# Walking a nanobody's interface with a Skunavirus HNH endonuclease

The starting design was a 117-residue nanobody that could not be placed with confidence on its target, a putative HNH endonuclease from Skunavirus. All structures and binding outcomes described here were computed, and none came from an assay.

Target sequence: MKYIKFRERYIVSDAGLIWAIKKDGLKLKKQHISPKGYKKTNIDKVPLFVHRIVMEAFKGKSDLTVDHIDGNKLNNSLDNLEYVTIQENIKRAWNNGANGKRRVFKVAFLYNGLFYENKEDIKESYNEKEVKKIKYKEI

Starting nanobody: QLQLVESGGGLVQAGGSMRLSCAASGSITDYFMGWHRQAPGKQRELVAAITDDVTVYDDSVKGRFTISRDNTKNTVYLQMNSLKVEDTAVYYCARFDSPTGDTFAYWGQGTQVTVSS

Residues are numbered sequentially along each chain, not by an antibody scheme. A script chose the replacements, making each variant from the best nanobody so far, called the parent.

## The three binding loops

The first variant put tryptophan in place of both Pro99 and Asp102 in CDR3, which presumably made it a poorer binder than the parent. Neither design had a reliable pose, so contacts could not explain the result.

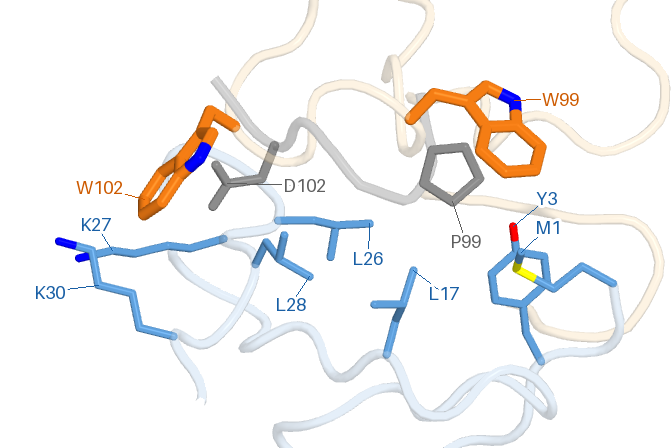
Tryptophan in place of Pro99 and Asp102, with old side chains gray, new ones orange, and target residues, including Leu17, Leu26 and Leu28, blue. Each close-up shows one of several predicted models, with close polar atoms joined by dashes; the text counts only contacts that most of the models share.

The variant with isoleucine in place of Thr51 and glutamate in place of Thr100 was predicted to be a stronger binder than the parent. A credible pose emerged, with Ile51 in CDR2 resting against the target's Tyr3, while Glu100 in CDR3 found no lasting partner. A nonpolar side chain suits an aromatic neighbor, although this pair did not isolate the isoleucine's effect. Both replacements were carried forward.

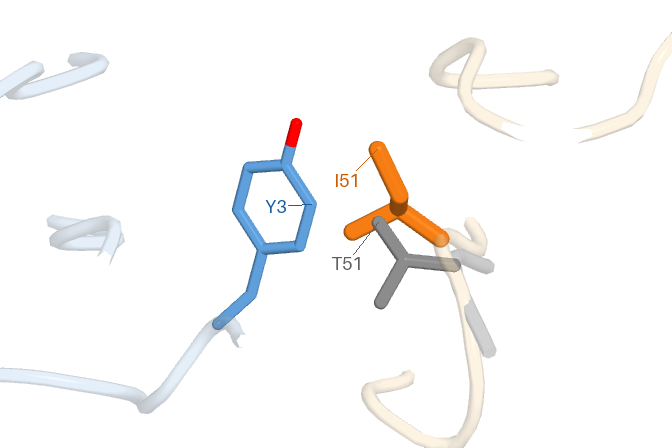
Isoleucine in place of Thr51, beside the target's Tyr3.

The computed effect of tryptophan in place of Phe32 and glutamine in place of Gly101 was a reduction in binding. In the parent, Phe32 of CDR1 lay against a hydrophobic patch on the target's strands, formed by Tyr3, Ile11, Trp19 and Leu26. Gly101 of CDR3 only grazed the target's Leu28 and Lys30. Both replacements added bulk, perhaps more than would fit, and the pose became uncertain.

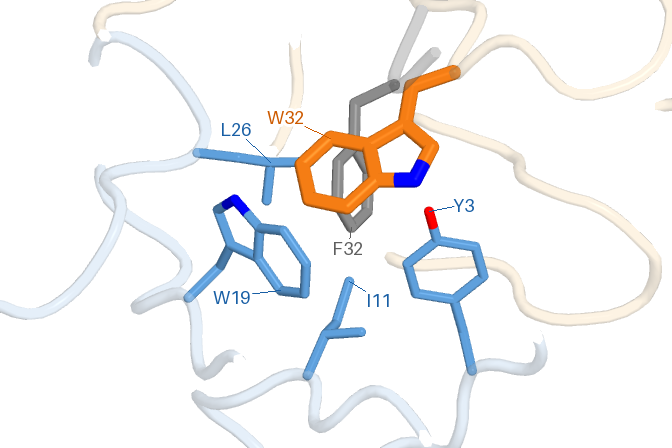
Tryptophan in place of Phe32, with the target's Tyr3, Ile11, Trp19 and Leu26.

Leucine in place of Phe32, with asparagine in place of Asp102, was estimated to diminish binding greatly. The variant lacked both the ring that had covered the patch and the charge behind Asp102's salt bridge to the target's Lys30. Either loss may have mattered, but there was no dependable pose to inspect.

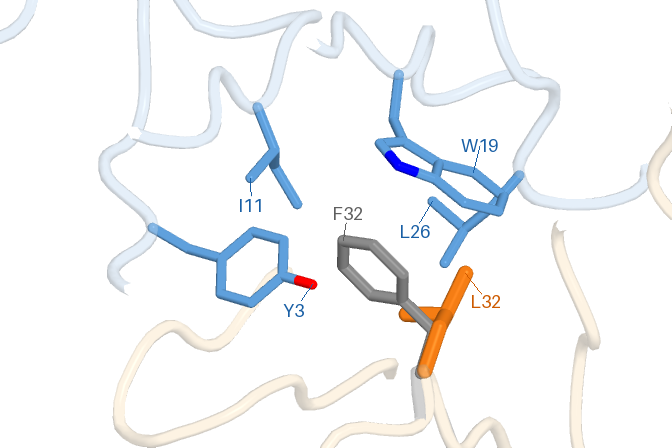
Leucine in place of Phe32, overlaid on the parent's pose by the target's Tyr3, Ile11, Trp19 and Leu26.

## CDR3 and the strand around the target's Leu26

Binding was next computed for leucine in place of Phe96 and serine in place of Thr103, which together helped greatly. Phe96 had touched the target's Gly25 and Leu26, and the smaller Leu96 kept only Leu26. Thr103 had leaned on the target's Trp19 and Lys27 and hydrogen-bonded to its Leu28 backbone, whereas Ser103 made no persistent contact.

Elsewhere, the binder's Val54, Val56 and Glu100 gained contacts with the target's Ile4, Ile11 and Met1, respectively. The binder's His36 lost a hydrogen bond to the target's Asp24 backbone, and Ala49 and Ser98 left the target's Leu26 and Trp19. Such scattered changes suggested that the nanobody had settled differently, bringing CDR2 closer to the strands. This variant became the parent.

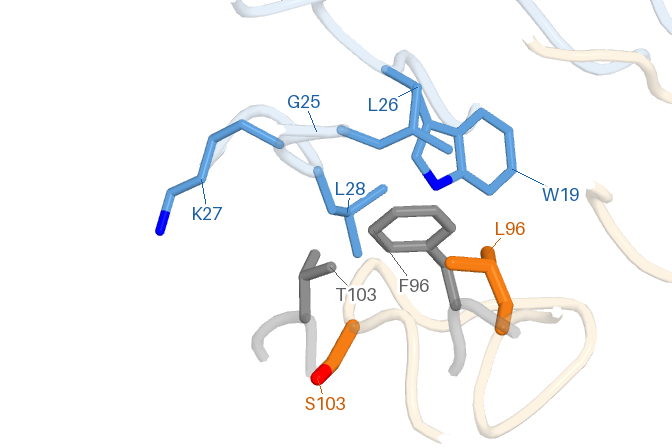
Leucine in place of Phe96 and serine in place of Thr103, near the target's Trp19 and Gly25 through Leu28.

Leucine in place of Ile51 and serine in place of Asp102 made the binder, by prediction, far inferior to this parent. Ile51 had been touching the target's Tyr3 and Ile11, while Asp102 lay along the target's Lys27 and Leu28, hydrogen-bonded to the latter's backbone. Two separate footholds were altered at once, and the variant had no convincing placement.

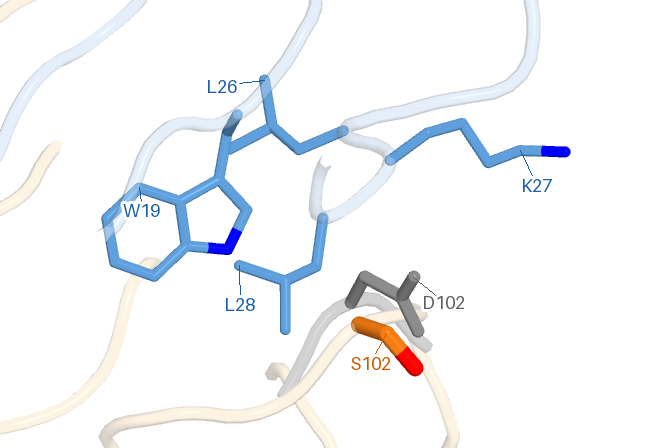
Serine in place of Asp102, with the target's Trp19, Leu26, Lys27 and Leu28.

The variant with serine in place of Gly101 and histidine in place of Phe104 was modelled as a much weaker binder. The backbone of Gly101 had hydrogen-bonded to the target's Trp19, but Ser101 merely brushed its Leu28. Phe104 had rested on the target's Leu26, where the more polar histidine found no hold. The binder's Val54 also withdrew from the target's Ile4, Lys5 and Ile11. Glycine may have allowed a loop shape that other residues adopt less easily.

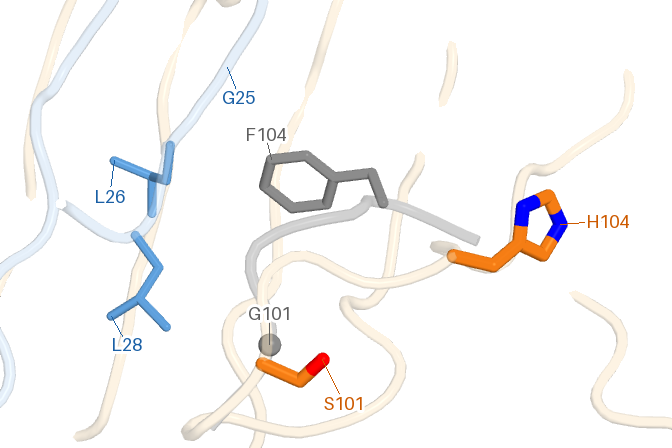
Serine in place of Gly101 and histidine in place of Phe104, with the target's Gly25, Leu26 and Leu28.

## The hydrophobic patch and its rim

The predicted effect of leucine in place of Ile51 and threonine in place of Phe104 was a large reduction in binding. No trustworthy pose remained. Leucine is about as hydrophobic as isoleucine but branches farther from the backbone, which may have fitted the target's Tyr3 and Ile11 less well. Losing the ring beside the target's Leu26 could equally have been responsible.

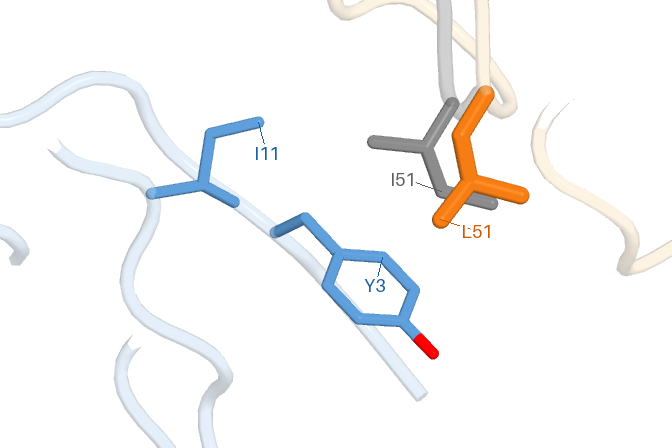
Leucine in place of Ile51, beside the target's Tyr3 and Ile11.

Threonine in place of Phe32, with isoleucine in place of Val56, was estimated to weaken binding sharply. Val56 in CDR2 had nestled among the target's Lys5, Ile11 and Ile21. An extra carbon may have crowded that spot, or the small, polar threonine may have left the patch uncovered. The pose was too uncertain to tell.

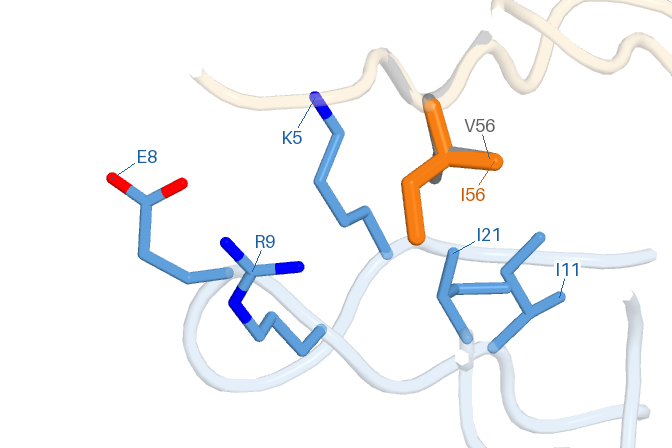
Isoleucine in place of Val56, overlaid on the parent's pose near the target's Lys5, Ile11 and Ile21.

Binding was then modelled for threonine in place of both Glu100 and Ser103, which helped. Glu100 had touched the target's Met1 and Leu17, and Thr100 kept only Leu17. Neither serine nor threonine at position 103 held a steady contact, so the contacts did not readily explain the gain. Both replacements restored starting residues, and both passed into the new parent.

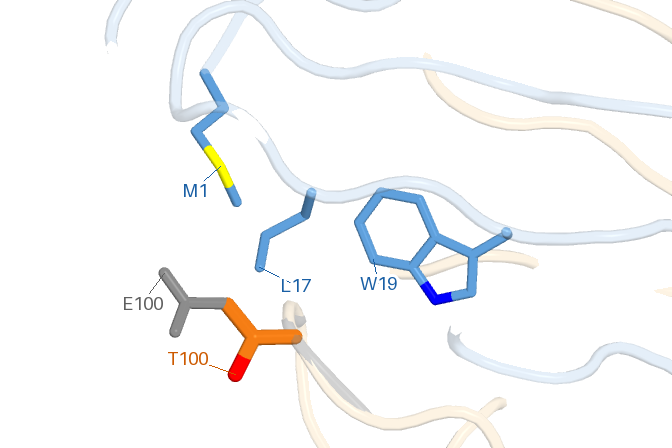
Threonine in place of Glu100, with the target's Met1, Leu17 and Trp19.

Isoleucine in place of Phe32 and tyrosine in place of Ile51 presumably left the binder far inferior to the parent. The two original side chains had shared the target's Tyr3 and Ile11. Exchanging their aromatic and aliphatic characters gave no reliable pose, suggesting that the location of each shape mattered.

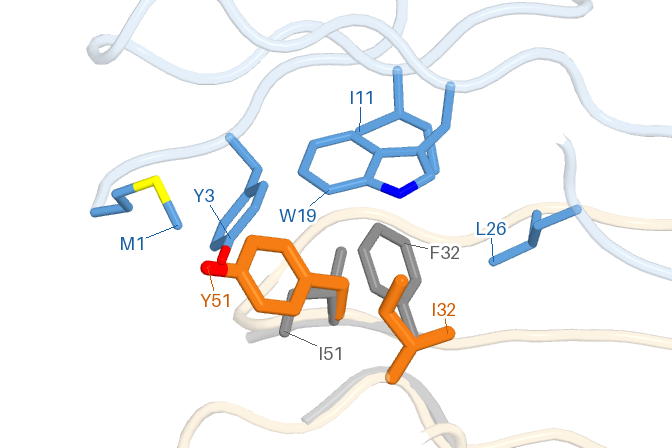
Isoleucine in place of Phe32 and tyrosine in place of Ile51, overlaid on the parent's pose by the target's Tyr3, Ile11, Trp19 and Leu26.

The variant with valine in place of Phe32 and methionine in place of Ile51 was predicted to bind far more weakly. It too could not be placed with confidence. Both new side chains were nonpolar, so hydrophobicity alone seemed insufficient for this patch: valine offers less surface than a ring, and methionine is floppier than isoleucine.

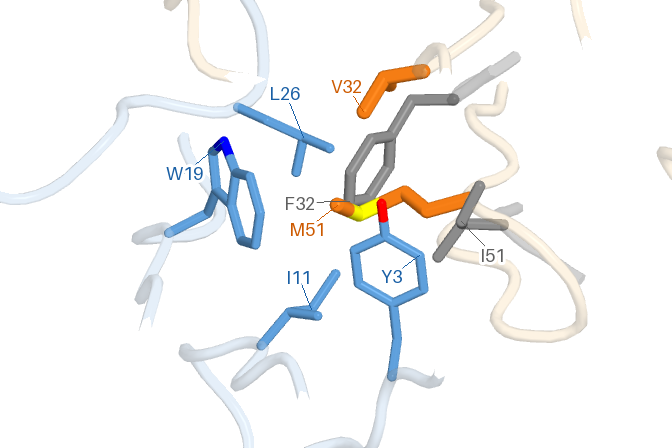
Valine in place of Phe32 and methionine in place of Ile51, with the target's Tyr3, Ile11, Trp19 and Leu26.

## The CDR2 and CDR3 flanks

The modelled effect of glutamate in place of Thr100 and serine in place of Asp102 was a reduction in binding. Position 100 still touched the target's Leu17. The shorter Ser102 stayed against the target's Leu28 but lost the hydrogen bond to its backbone and the contact with neighboring Lys27. Across the interface, the binder's Ile51 and Val54 both left the target's Ile11, and Val54 also left its Ile4, as though CDR3 had been helping to seat CDR2.

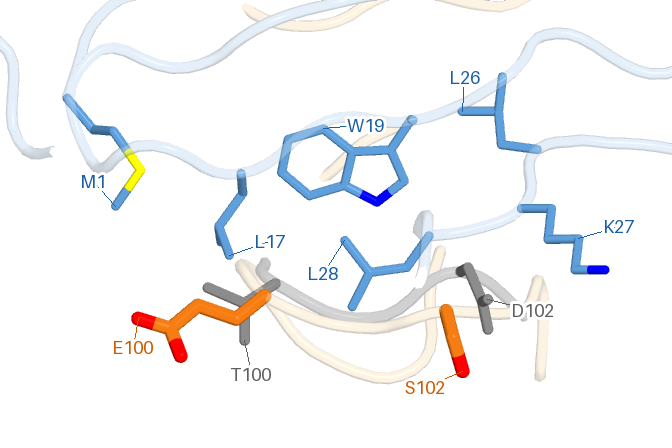
Glutamate in place of Thr100 and serine in place of Asp102, near the target's Leu17, Lys27 and Leu28.

Leucine in place of Ile51 and serine in place of Asp102, now applied to the current parent, were estimated to diminish binding greatly. As before, these positions had held the target's Tyr3 and Ile11 on one side and its Lys27 and Leu28 on the other, and the pose became unreliable. Ser102 had fared less badly alongside Glu100, hinting that Leu51 carried a cost of its own.

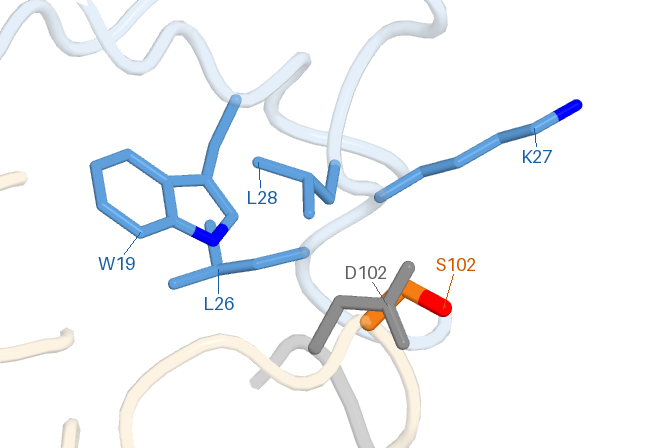
Serine in place of Asp102, beside the target's Trp19, Leu26, Lys27 and Leu28.

Binding was computed for tyrosine in place of both Val56 and Gly101, which hurt severely. Tyr56 kept the target's Ile21 but lost its Lys5 and Ile11, and Tyr101 lost the backbone hydrogen bond to the target's Trp19 without finding another partner. The binder's Ile51 and Val54 also parted from the target's Ile11, and Thr100 from its Leu17. Large rings at two small positions may have propped the surfaces apart.

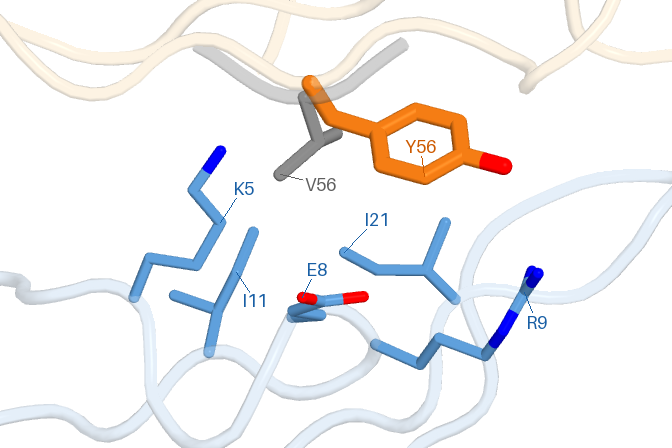
Tyrosine in place of Val56, near the target's Lys5, Ile11 and Ile21.

Tryptophan in place of Ile51 and leucine in place of Asp102 were expected to make the binder far inferior to the parent. Tryptophan may have been too bulky beside the target's Tyr3 and Ile11, and a leucine side chain could not hydrogen-bond to the target's Leu28 backbone. Without a dependable pose, both explanations remained tentative.

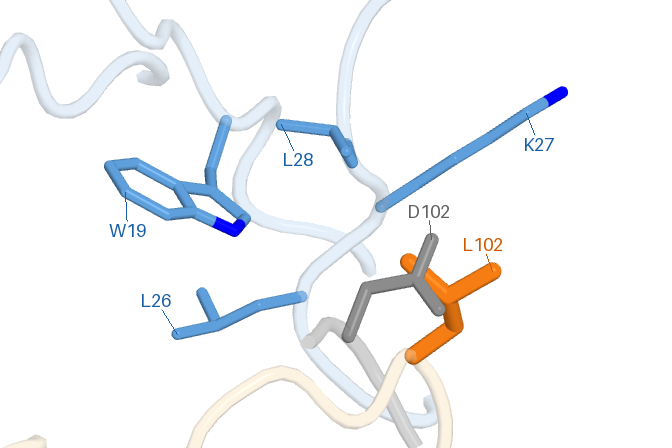
Leucine in place of Asp102, with the target's Trp19, Leu26, Lys27 and Leu28.

## The interface as a whole

The best design was the variant that restored threonine at positions 100 and 103. It differed from the start only by isoleucine in place of Thr51 and leucine in place of Phe96. Together, these gave far better predicted binding and a confidently modelled interface.

Final nanobody: QLQLVESGGGLVQAGGSMRLSCAASGSITDYFMGWHRQAPGKQRELVAAIIDDVTVYDDSVKGRFTISRDNTKNTVYLQMNSLKVEDTAVYYCARLDSPTGDTFAYWGQGTQVTVSS

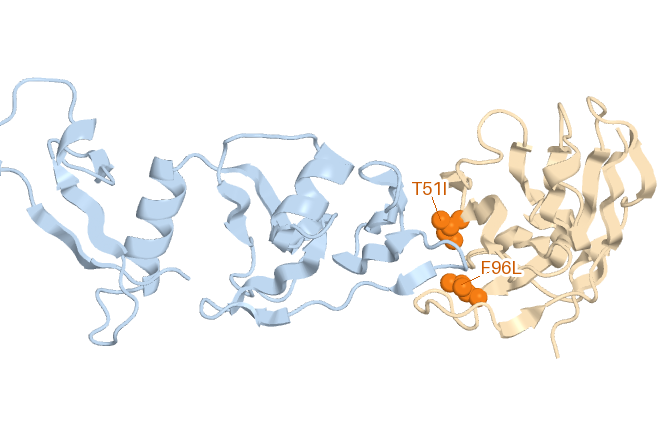
The final complex, with the target pale blue, the binder pale orange and the side chains that differ from the start as orange spheres.

The predictions favored a binder that covered the target's Tyr3, Ile11, Trp19 and Leu26 with closely fitting nonpolar side chains: phenylalanine at 32 and 104, isoleucine at 51, valine at 54 and 56, and leucine at 96. Beside that core, they favored glycine at 101, bonded through its backbone to the target's Trp19, and aspartate at 102, bonded to the target's Leu28 backbone. The framework added contacts at positions that were never varied, including a backbone hydrogen bond from Leu46 to the target's Lys23 and a salt bridge from Lys62 to the target's Glu8.

Because replacements came in pairs, the preference at any single position remained an inference. With that caution, the predictions argued against resizing Phe32, reshaping Ile51, enlarging Val56 or Gly101, removing the carboxylate of Asp102, or putting a polar side chain in place of Phe104.